# An antibody interface with a DUF3630 family protein

The site on this DUF3630 family protein poses a problem of mixed chemistry. Its strands and loops place oily side chains among hydroxyl groups, charges and exposed backbone. A binder has to cover the former without leaving the latter cut off from both water and a bonding partner.

Target sequence: MAKTYLFLKPSELPLSASDLSAESVSPIGAEEVATCLKQALPSLAWSSPTEASGETENGWVEFSQPGEGSTRSLALRCSLRSDYSSLVQSLCDRFGWVAFDQTPMMFQPHRIPTAV

Starting antibody Fv, with heavy and light variable domains: VH: QVQLPESGPRLVKPSETLSLTCSVSGESINSNGKIWTWIRQHPGKGLEWIGNIYPNGETNYSPSLKTRLTISIDTSKNQFYLRLNSATAADTAVYYCARFDFRFSEELPLYYYIAVWGQGTTVTVSS VL: DIVMTQSPLSLPVTPGEPASISCRSSQSLVNIGGNYSLDWYLQKPGQSPQLLIYLYSKRASGVPDRFSGSGSGTYFTLKISRVEAEDVGVYYCMQNVQKPPTFGQGTKVEIK

Backbone model:
């Protein structure tokens, strides 16, 4: 069993969930994701240009980008048994991403997560 | 089972305010990922989205109705409301409250769909 | 606003035969994820609308597999492989890619 977080790169911050659209989100390409994740999580093993996994302080993680070519999202699959919210928040803070968990709660840079 | 009964006056005079209540039963109106919505259906015509309200009070309104429209929420009563000022005959319709669900998956990021509809209430604007 | 145009507006059918409804949008319905935010709703006589298809091709819970959705960009189709008597009513497409969400005019499906 796993839980999923979804990361997006907003065109402007802060982003209200009610303003979410194709116009309020920028592409987040595989090269950009790889650069960002290698900086933040250098121990990840890359099985393809769009898939990486490994152990973190928070537990096991699997990152992937669905679809081909340039994409607008990054998925994090992780263990139900561990709390990954601090990792998710740190990635948002560092790279200017927003993230959603499955409840859903929205994470933004330097802000407390809010219910959608 | 979630139900969204609408209530309010069935007859409204022109220039008066059309006011409706949606009483949410079977779940908390303050549930994450649920977006409380008003939709109407004009006689013999199709559906028109009016506006919505998030549990945190944020709203979106149809541009054509925005100047006359207020949607509000009362989490303690588990209700949300529609007020449409300066009613005209063009506002005669069946009014539905509805629940949009905010969802995502690994393969299918962020999506909204109407998961639950109320039974609808007919409001007639006539002198 | 994105204009949604359905065709046909009236569709008489014979039970057991296939049916097809089209929906055209004035703009692309591609969403953030590269999918299409196009839904299909059925309003049976005397009832409120109910969700059939979301994300242009995904069946809602409890919807029989005789219903299928397809399309891309600005043109989408709902197909019923073998129409049953319970399938009568008005079918609406709806876009939810930008505000305000907008509906097609409806297609009335009835037994001829």
């Amino acid at each position: 069993m796993a839980k999923t977080y979804l990361f997006l790169k907003p065109s402007e911050l802060p982003l209200s969930a009610s303003d979410l659209s194709a116009e309020s989100v920028s592409p987040i390409g595989a090269e950009e994701v790889a650069t960002c994740l290698k900086q933040a999580l250098p121990s990840l093993a890359w099985s393809s240009p769009t898939e990486a996994s490994g152990e973190t302080e928070n537990g096991w993680v699997e990152f992937s980008q669905p679809g081909e070519g340039s994409t607008r999202s990054l998925a994090l699959r992780c263990s139900l048994r561990s709390d990954y919210s601090s990792l998710v928040q740190s990635l948002c803070d560092r790279f200017g991403w927003v993230a959603f968990d499955q409840t859903p709660m929205m994470f933004q840079p330097h802000r407390i997560p809010t219910a959608v | 089972q979630v139900q969204l009964p609408e209530s309010g006056p069935r007859l409204v005079k022109p220039s008066e305010t059309l006011s409706l209540t949606c009483s949410v039963s079977g779940e908390s109106i303050n549930s994450n990922g649920k977006i409380w919505t008003w939709i109407r259906q004009h006689p013999g015509k199709g559906l028109e989205w009016i506006g919505n309200i998030y549990p945190n009070g944020e709203t979106n309104y149809s541009p054509s109705l925005k100047t006359r429209l207020t949607i509000s929420i009362d989490t303690s009563k588990n209700q949300f409301y529609l007020r449409l000022n300066s009613a005209t005959a063009a506002d005669t319709a069946v009014y539905y409250c509805a629940r949009f669900d905010f969802r995502f998956s690994e393969e299918l990021p962020l999506y909204y769909y109407i998961a639950v509809w109320g039974q609808g209430t007919t409001v007639t604007v006539s002198s | 606003d994105i204009v949604m145009t359905q065709s046909p507006l009236s569709l008489p059918v014979t039970p057991g035969e296939p049916a097809s409804i089209s929906c055209r949008s004035s703009q692309s319905l591609v969403n953030i994820g590269g999918n299409y935010s196009l839904d299909w709703y059925l309003q049976k006589p005397g009832q409120s609308p109910q969700l059939l298809i979301y994300l242009y091709s995904k069946r809602a819970s409890g919807v029989p597999d005789r219903f299928s959705g397809s399309g891309s960009g600005t043109y989408f189709t709902l197909k019923i492989s073998r129409v049953e008597a319970e399938d009568v009513g008005v079918y609406y497409c709806m876009q939810n890619v930008q505000k305000p969400p907008t509906f097609g005019q409806g297609t009335k499906v009835e037994i001829k």

Nothing here is measured in a lab: every structure and every effect is a computed prediction. Numbering runs sequentially along each chain and follows no antibody scheme. Antibody residues are marked heavy or light, and each variant is compared with the baseline, the best design up to that point.

## The loops around CDR-H3

Is the variant with heavy proline 55 to isoleucine worse at binding the target than the baseline?

No, it is predicted to be about equivalent, and the baseline stays. Heavy Pro55, in CDR-H2, has no consistent contact with the target. Isoleucine grazes target Ala115 and Val116, while heavy Tyr54 stops packing against that valine, so a small gain may be offset by a loss.

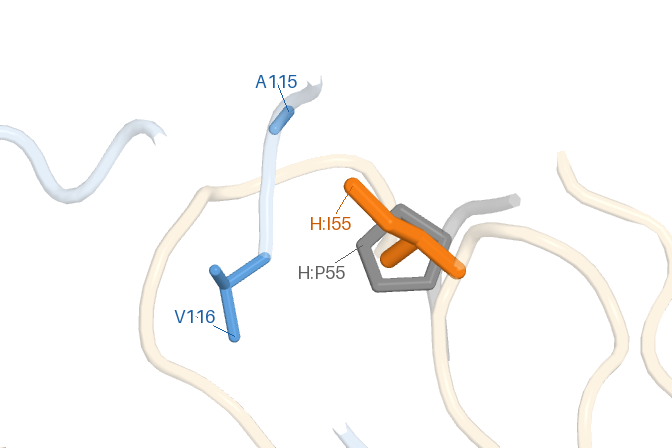
Heavy proline 55 (gray) to isoleucine (orange), with target Ala115 and Val116 in blue. Each close-up shows one of several predicted models, with close polar atoms joined by dashes; the description keeps to bonds found in a majority of the models.

Light glycine 33 to leucine: keep or toss, binding-wise?

Keep; predicted binding improves, and this variant becomes the baseline. The glycine, in CDR-L1, makes no lasting contact, whereas leucine lightly reaches target Leu6, Leu8, Arg72 and Ser73. It plausibly extends the nonpolar cover over the two strand leucines.

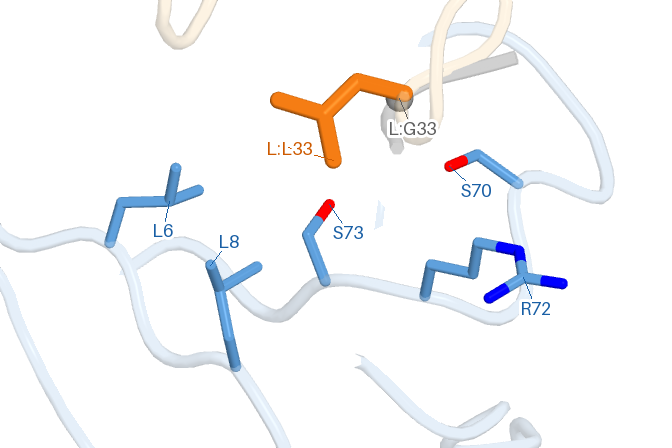
Light glycine 33 to leucine, with target Leu6, Leu8, Arg72 and Ser73.

How does heavy asparagine 32 to phenylalanine affect recognition of the target?

Modelled recognition suffers. Heavy Asn32, in CDR-H1, hydrogen-bonds to the backbone of target Pro104 and rests against target Ala115. Phenylalanine lies against target Thr103, Met105 and Ala115 but cannot make that bond, and the added packing apparently does not repay the loss.

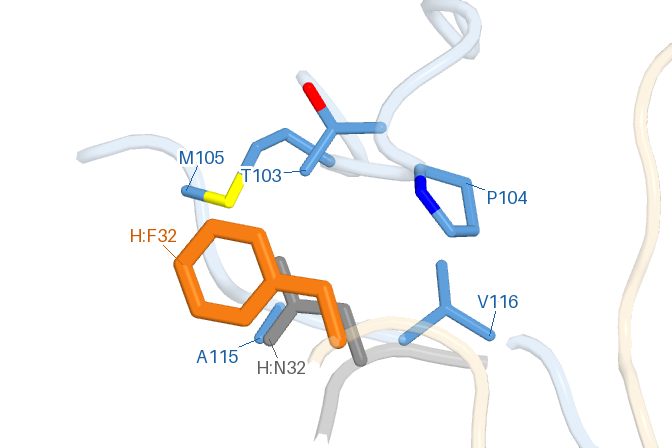
Heavy asparagine 32 to phenylalanine, with target Thr103, Pro104, Met105 and Ala115.

Should light lysine 99 to glutamate be avoided?

Yes, predicted binding drops sharply. In the baseline, light Lys99 of CDR-L3 hydrogen-bonds to the backbone of target Ser18 and forms a salt bridge with target Asp19. The variant cannot be placed reliably on the target, so its contacts are unknown. Repulsion between glutamate and that aspartate is a reasonable guess.

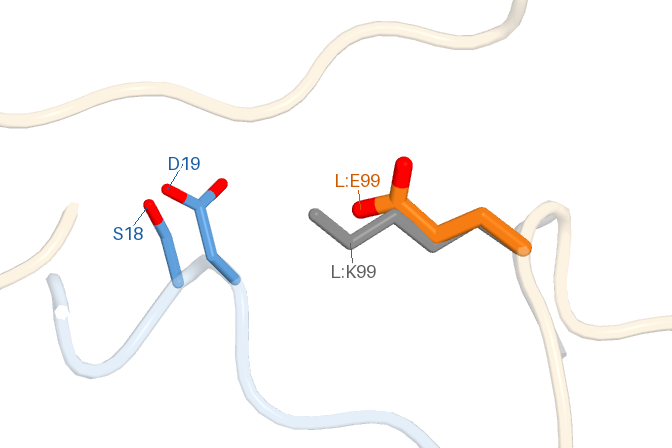
Light lysine 99 to glutamate, with target Ser18 and Asp19.

Would ordering heavy asparagine 32 to leucine give me a better binder than I have now?

No, a worse one is expected. Leucine meets target Thr103 and Ala115 but gives up the hydrogen bond to target Pro104. Heavy Gly33 also loses its backbone bond to target Val116, and heavy Phe104 its packing with target Phe100. Both hydrophobic replacements fall short, which suggests that asparagine's small polar amide suits this spot.

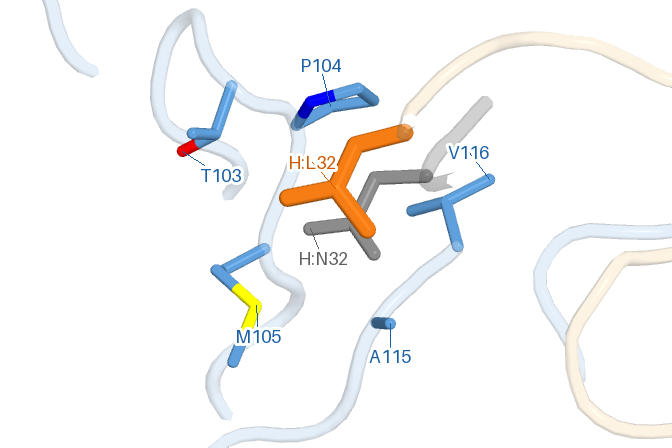
Heavy asparagine 32 to leucine, with target Thr103, Pro104, Ala115 and Val116.

## CDR-L1 and the target's strand leucines

Does the variant with light leucine 33 to tyrosine bind less well than the baseline?

Yes, it is predicted to be worse. Leucine brushes target Leu6, Leu8, Arg72 and Ser73, while tyrosine settles against target Leu8 alone. The long, flat ring may fit this surface less well.

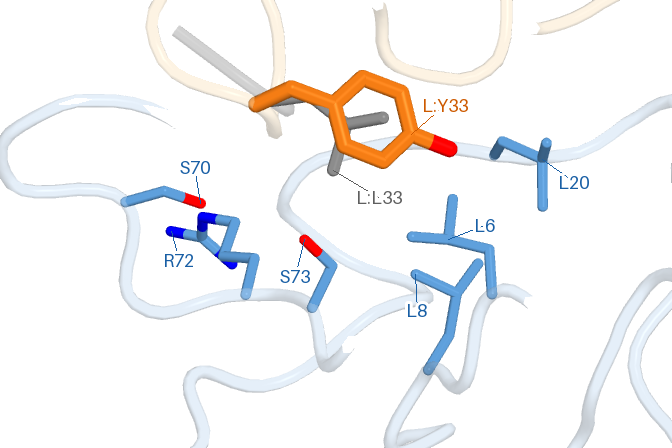
Light leucine 33 to tyrosine, with target Leu6, Leu8, Leu20, Arg72 and Ser73.

For binding, is light leucine 33 to glutamine one to keep or toss?

Either; computed binding is about the same, so leucine stays. Glutamine retains slight contact with target Leu6 and Ser73. Light Ile32 gains packing against target Leu8, while heavy Pro109 loses its contact with target Leu6. Since a polar residue serves too, moderate size may matter more here than oiliness.

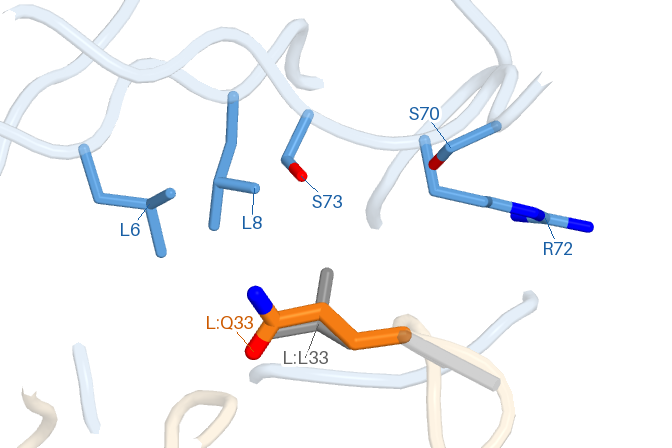
Light leucine 33 to glutamine, with target Leu6, Leu8, Arg72 and Ser73.

## The heavy chain around target Val116

What does heavy phenylalanine 102 to tryptophan do to recognition of the target?

Recognition is predicted to suffer. Heavy Phe102, in CDR-H3, sits among the hydrophobic target residues Leu20, Phe100, Pro104 and Val116. Tryptophan adds a hydrogen bond to the valine's backbone but loses the leucine. Fitting the whole cluster seems to be worth more than the extra bond.

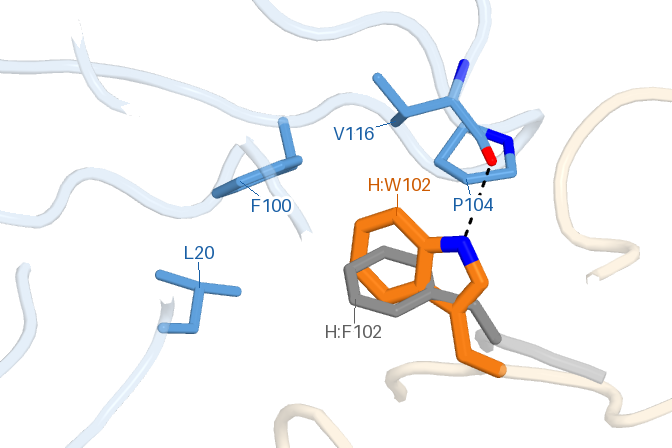
Heavy phenylalanine 102 to tryptophan, with target Leu20, Phe100, Pro104 and Val116.

Is heavy glycine 33 to aspartate a substitution to avoid?

Yes, modelled binding falls steeply. Heavy Gly33, in CDR-H1, forms a backbone-to-backbone hydrogen bond with target Val116. With aspartate, no trustworthy arrangement of the complex emerges. So close an approach may leave no room for a charged side chain.

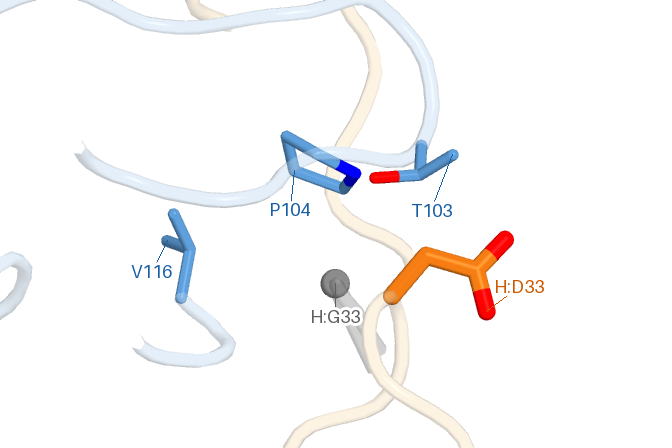
Heavy glycine 33 to aspartate, with target Thr103, Pro104 and Val116.

Would I get a better binder by ordering heavy phenylalanine 102 to leucine?

No, the prediction is a worse binder. Leucine still meets target Pro104 and Val116 but no longer reaches target Leu20 or Phe100. It is suitably oily, yet probably too short to span the cluster.

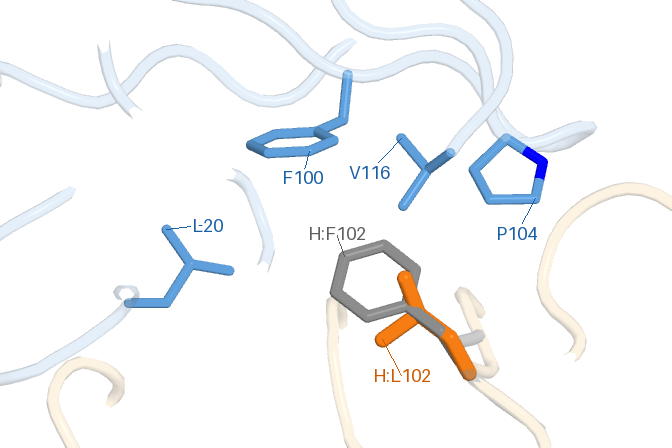
Heavy phenylalanine 102 to leucine, with target Leu20, Phe100, Pro104 and Val116.

## CDR-L3 and the loop at target Ser18

Is the variant with light lysine 99 to serine a poorer binder than the baseline?

No, it is computed to be about equivalent, and lysine stays. Serine gives up the bonds to target Ser18 and Asp19. Elsewhere, heavy Pro55 gains packing with target Ala115 and Val116, and heavy Asn56 bonds to that alanine's backbone, while heavy Phe102 loses target Leu20 and heavy Phe104 loses target Phe100. The lysine's bonds appear dispensable, although these shifts may mask a cost.

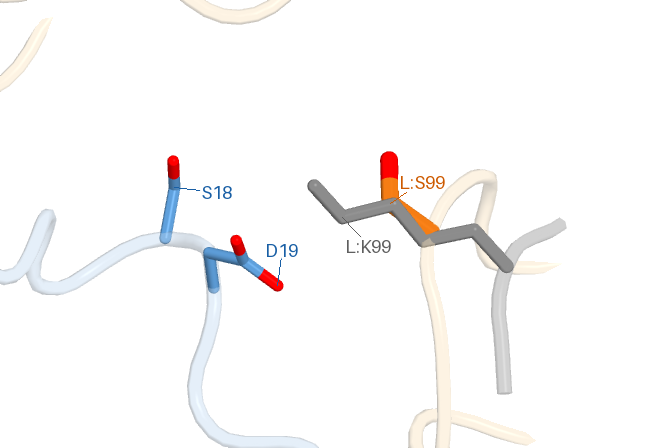
Light lysine 99 to serine, with target Ser18 and Asp19.

Light lysine 99 to tryptophan: keep or toss?

Toss; predicted binding is far worse. Tryptophan trades the lysine's bonds for a glancing touch on target Ser18. Heavy Glu58 also loses its hydrogen bond to target Ser16, and heavy Asn32 its packing with target Ala115. Because serine is tolerated, the likelier culprit is bulk that nudges the target out of position.

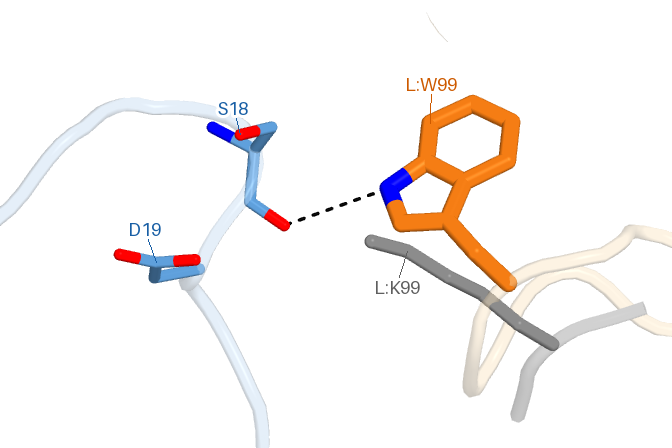
Light lysine 99 to tryptophan, with target Ser18 and Asp19.

## The CDR3 loops of both chains

Could you help me understand how heavy proline 109 to glycine affects recognition?

Predicted recognition improves greatly, making this variant the baseline. Heavy Pro109, in CDR-H3, leans on target Leu6, whereas glycine has no stable contact. Light Lys99 also loses its bond to the backbone of target Ser18. These contacts do not explain the gain. Perhaps glycine lets the loop adopt a shape that proline's ring forbids.

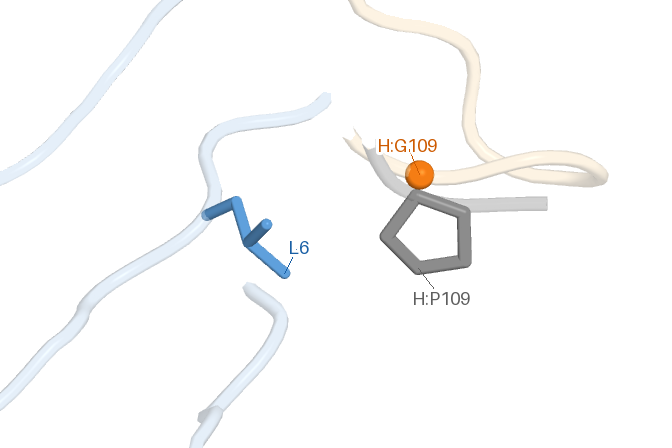
Heavy proline 109 to glycine, with target Leu6.

Should heavy phenylalanine 104 to leucine be avoided?

No, it boosts predicted binding and is carried into the baseline. At this CDR-H3 position, both side chains nestle against target Thr4, Tyr5, Leu6, Phe100, Asp101 and Gln102. Heavy Asn32 also gains packing with target Thr103. The smaller leucine may fill the same space with less crowding.

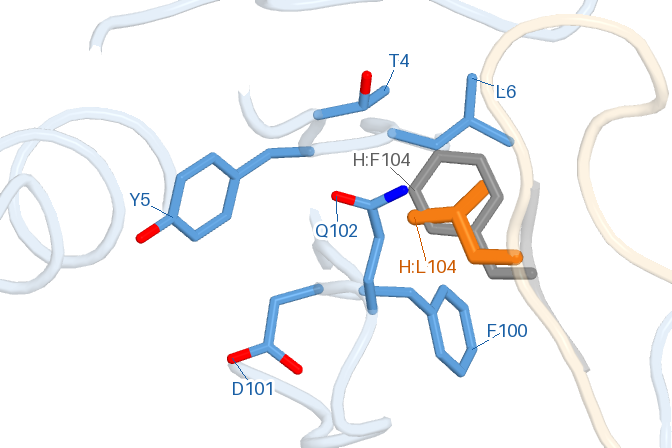
Heavy phenylalanine 104 to leucine, with target Thr4, Tyr5, Leu6, Phe100, Asp101 and Gln102.

Would ordering light lysine 99 to histidine improve on the binder I have now?

No, it is expected to bind less well. In this baseline the lysine only skims target Ser18. Histidine hydrogen-bonds to that serine's backbone, and heavy Asn32 regains its bond to target Pro104. The added bonds do not account for the decline, though a rigid ring may be awkward here, as with tryptophan.

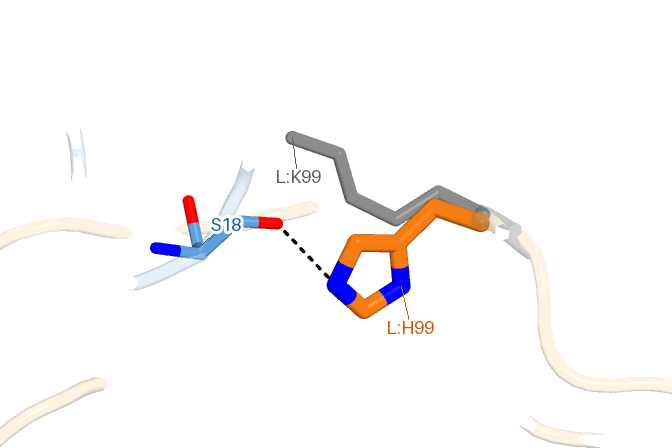
Light lysine 99 to histidine, with target Ser18.

Is the variant with heavy phenylalanine 102 to methionine worse at binding than the baseline?

Yes, it is modelled as worse. Methionine keeps target Phe100 and Val116 but lets go of target Leu20 and Pro104. Heavy Tyr54 exchanges target Val116 for Ala17, and heavy Asn32 gains a bond to the backbone of target Pro104. A slender, flexible chain probably covers the cluster less well than a phenyl ring.

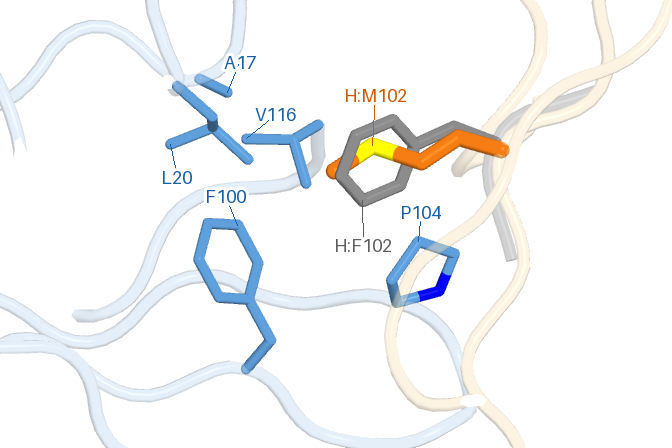
Heavy phenylalanine 102 to methionine, with target Ala17, Leu20, Phe100, Pro104 and Val116.

## The whole interface

The best design combines light glycine 33 to leucine, heavy proline 109 to glycine and heavy phenylalanine 104 to leucine. It is predicted to bind far better than the starting antibody, and its interface is modelled with confidence.

Final sequences: VH: QVQLPESGPRLVKPSETLSLTCSVSGESINSNGKIWTWIRQHPGKGLEWIGNIYPNGETNYSPSLKTRLTISIDTSKNQFYLRLNSATAADTAVYYCARFDFRLSEELGLYYYIAVWGQGTTVTVSS VL: DIVMTQSPLSLPVTPGEPASISCRSSQSLVNILGNYSLDWYLQKPGQSPQLLIYLYSKRASGVPDRFSGSGSGTYFTLKISRVEAEDVGVYYCMQNVQKPPTFGQGTKVEIK

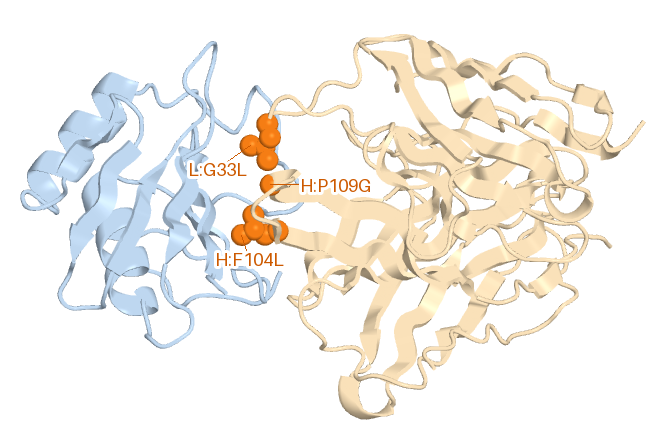
The final complex, with the target pale blue, the antibody pale orange and the side chains that differ from the start as orange spheres.

The predictions favor a hydrophobic core supplied by CDR-H3. Heavy 102 does best as phenylalanine, spanning target Leu20, Phe100, Pro104 and Val116. Heavy 104 prefers leucine to phenylalanine and joins heavy Leu110 over target Leu6 and Phe100. Heavy 109 strongly prefers glycine to proline, possibly for its flexibility. Beside this core, light 33 is best served by a medium-sized side chain such as leucine or glutamine.

In CDR-H1, the predictions favor asparagine at heavy 32 and glycine at heavy 33, whose backbone pairs with target Val116. Other contacts come from positions that, like heavy Leu110, are untested. Heavy Tyr54 and light Ile32 pack against target loops, heavy Glu58 bonds to target Ser16 and Ser18, and heavy Glu106 pairs with target Arg77.

Light 99 accepts lysine or serine, but the predictions argue against histidine there, and strongly against glutamate or tryptophan. They also strongly disfavor aspartate at heavy 33, and count against tyrosine at light 33, phenylalanine or leucine at heavy 32, and tryptophan, leucine or methionine at heavy 102.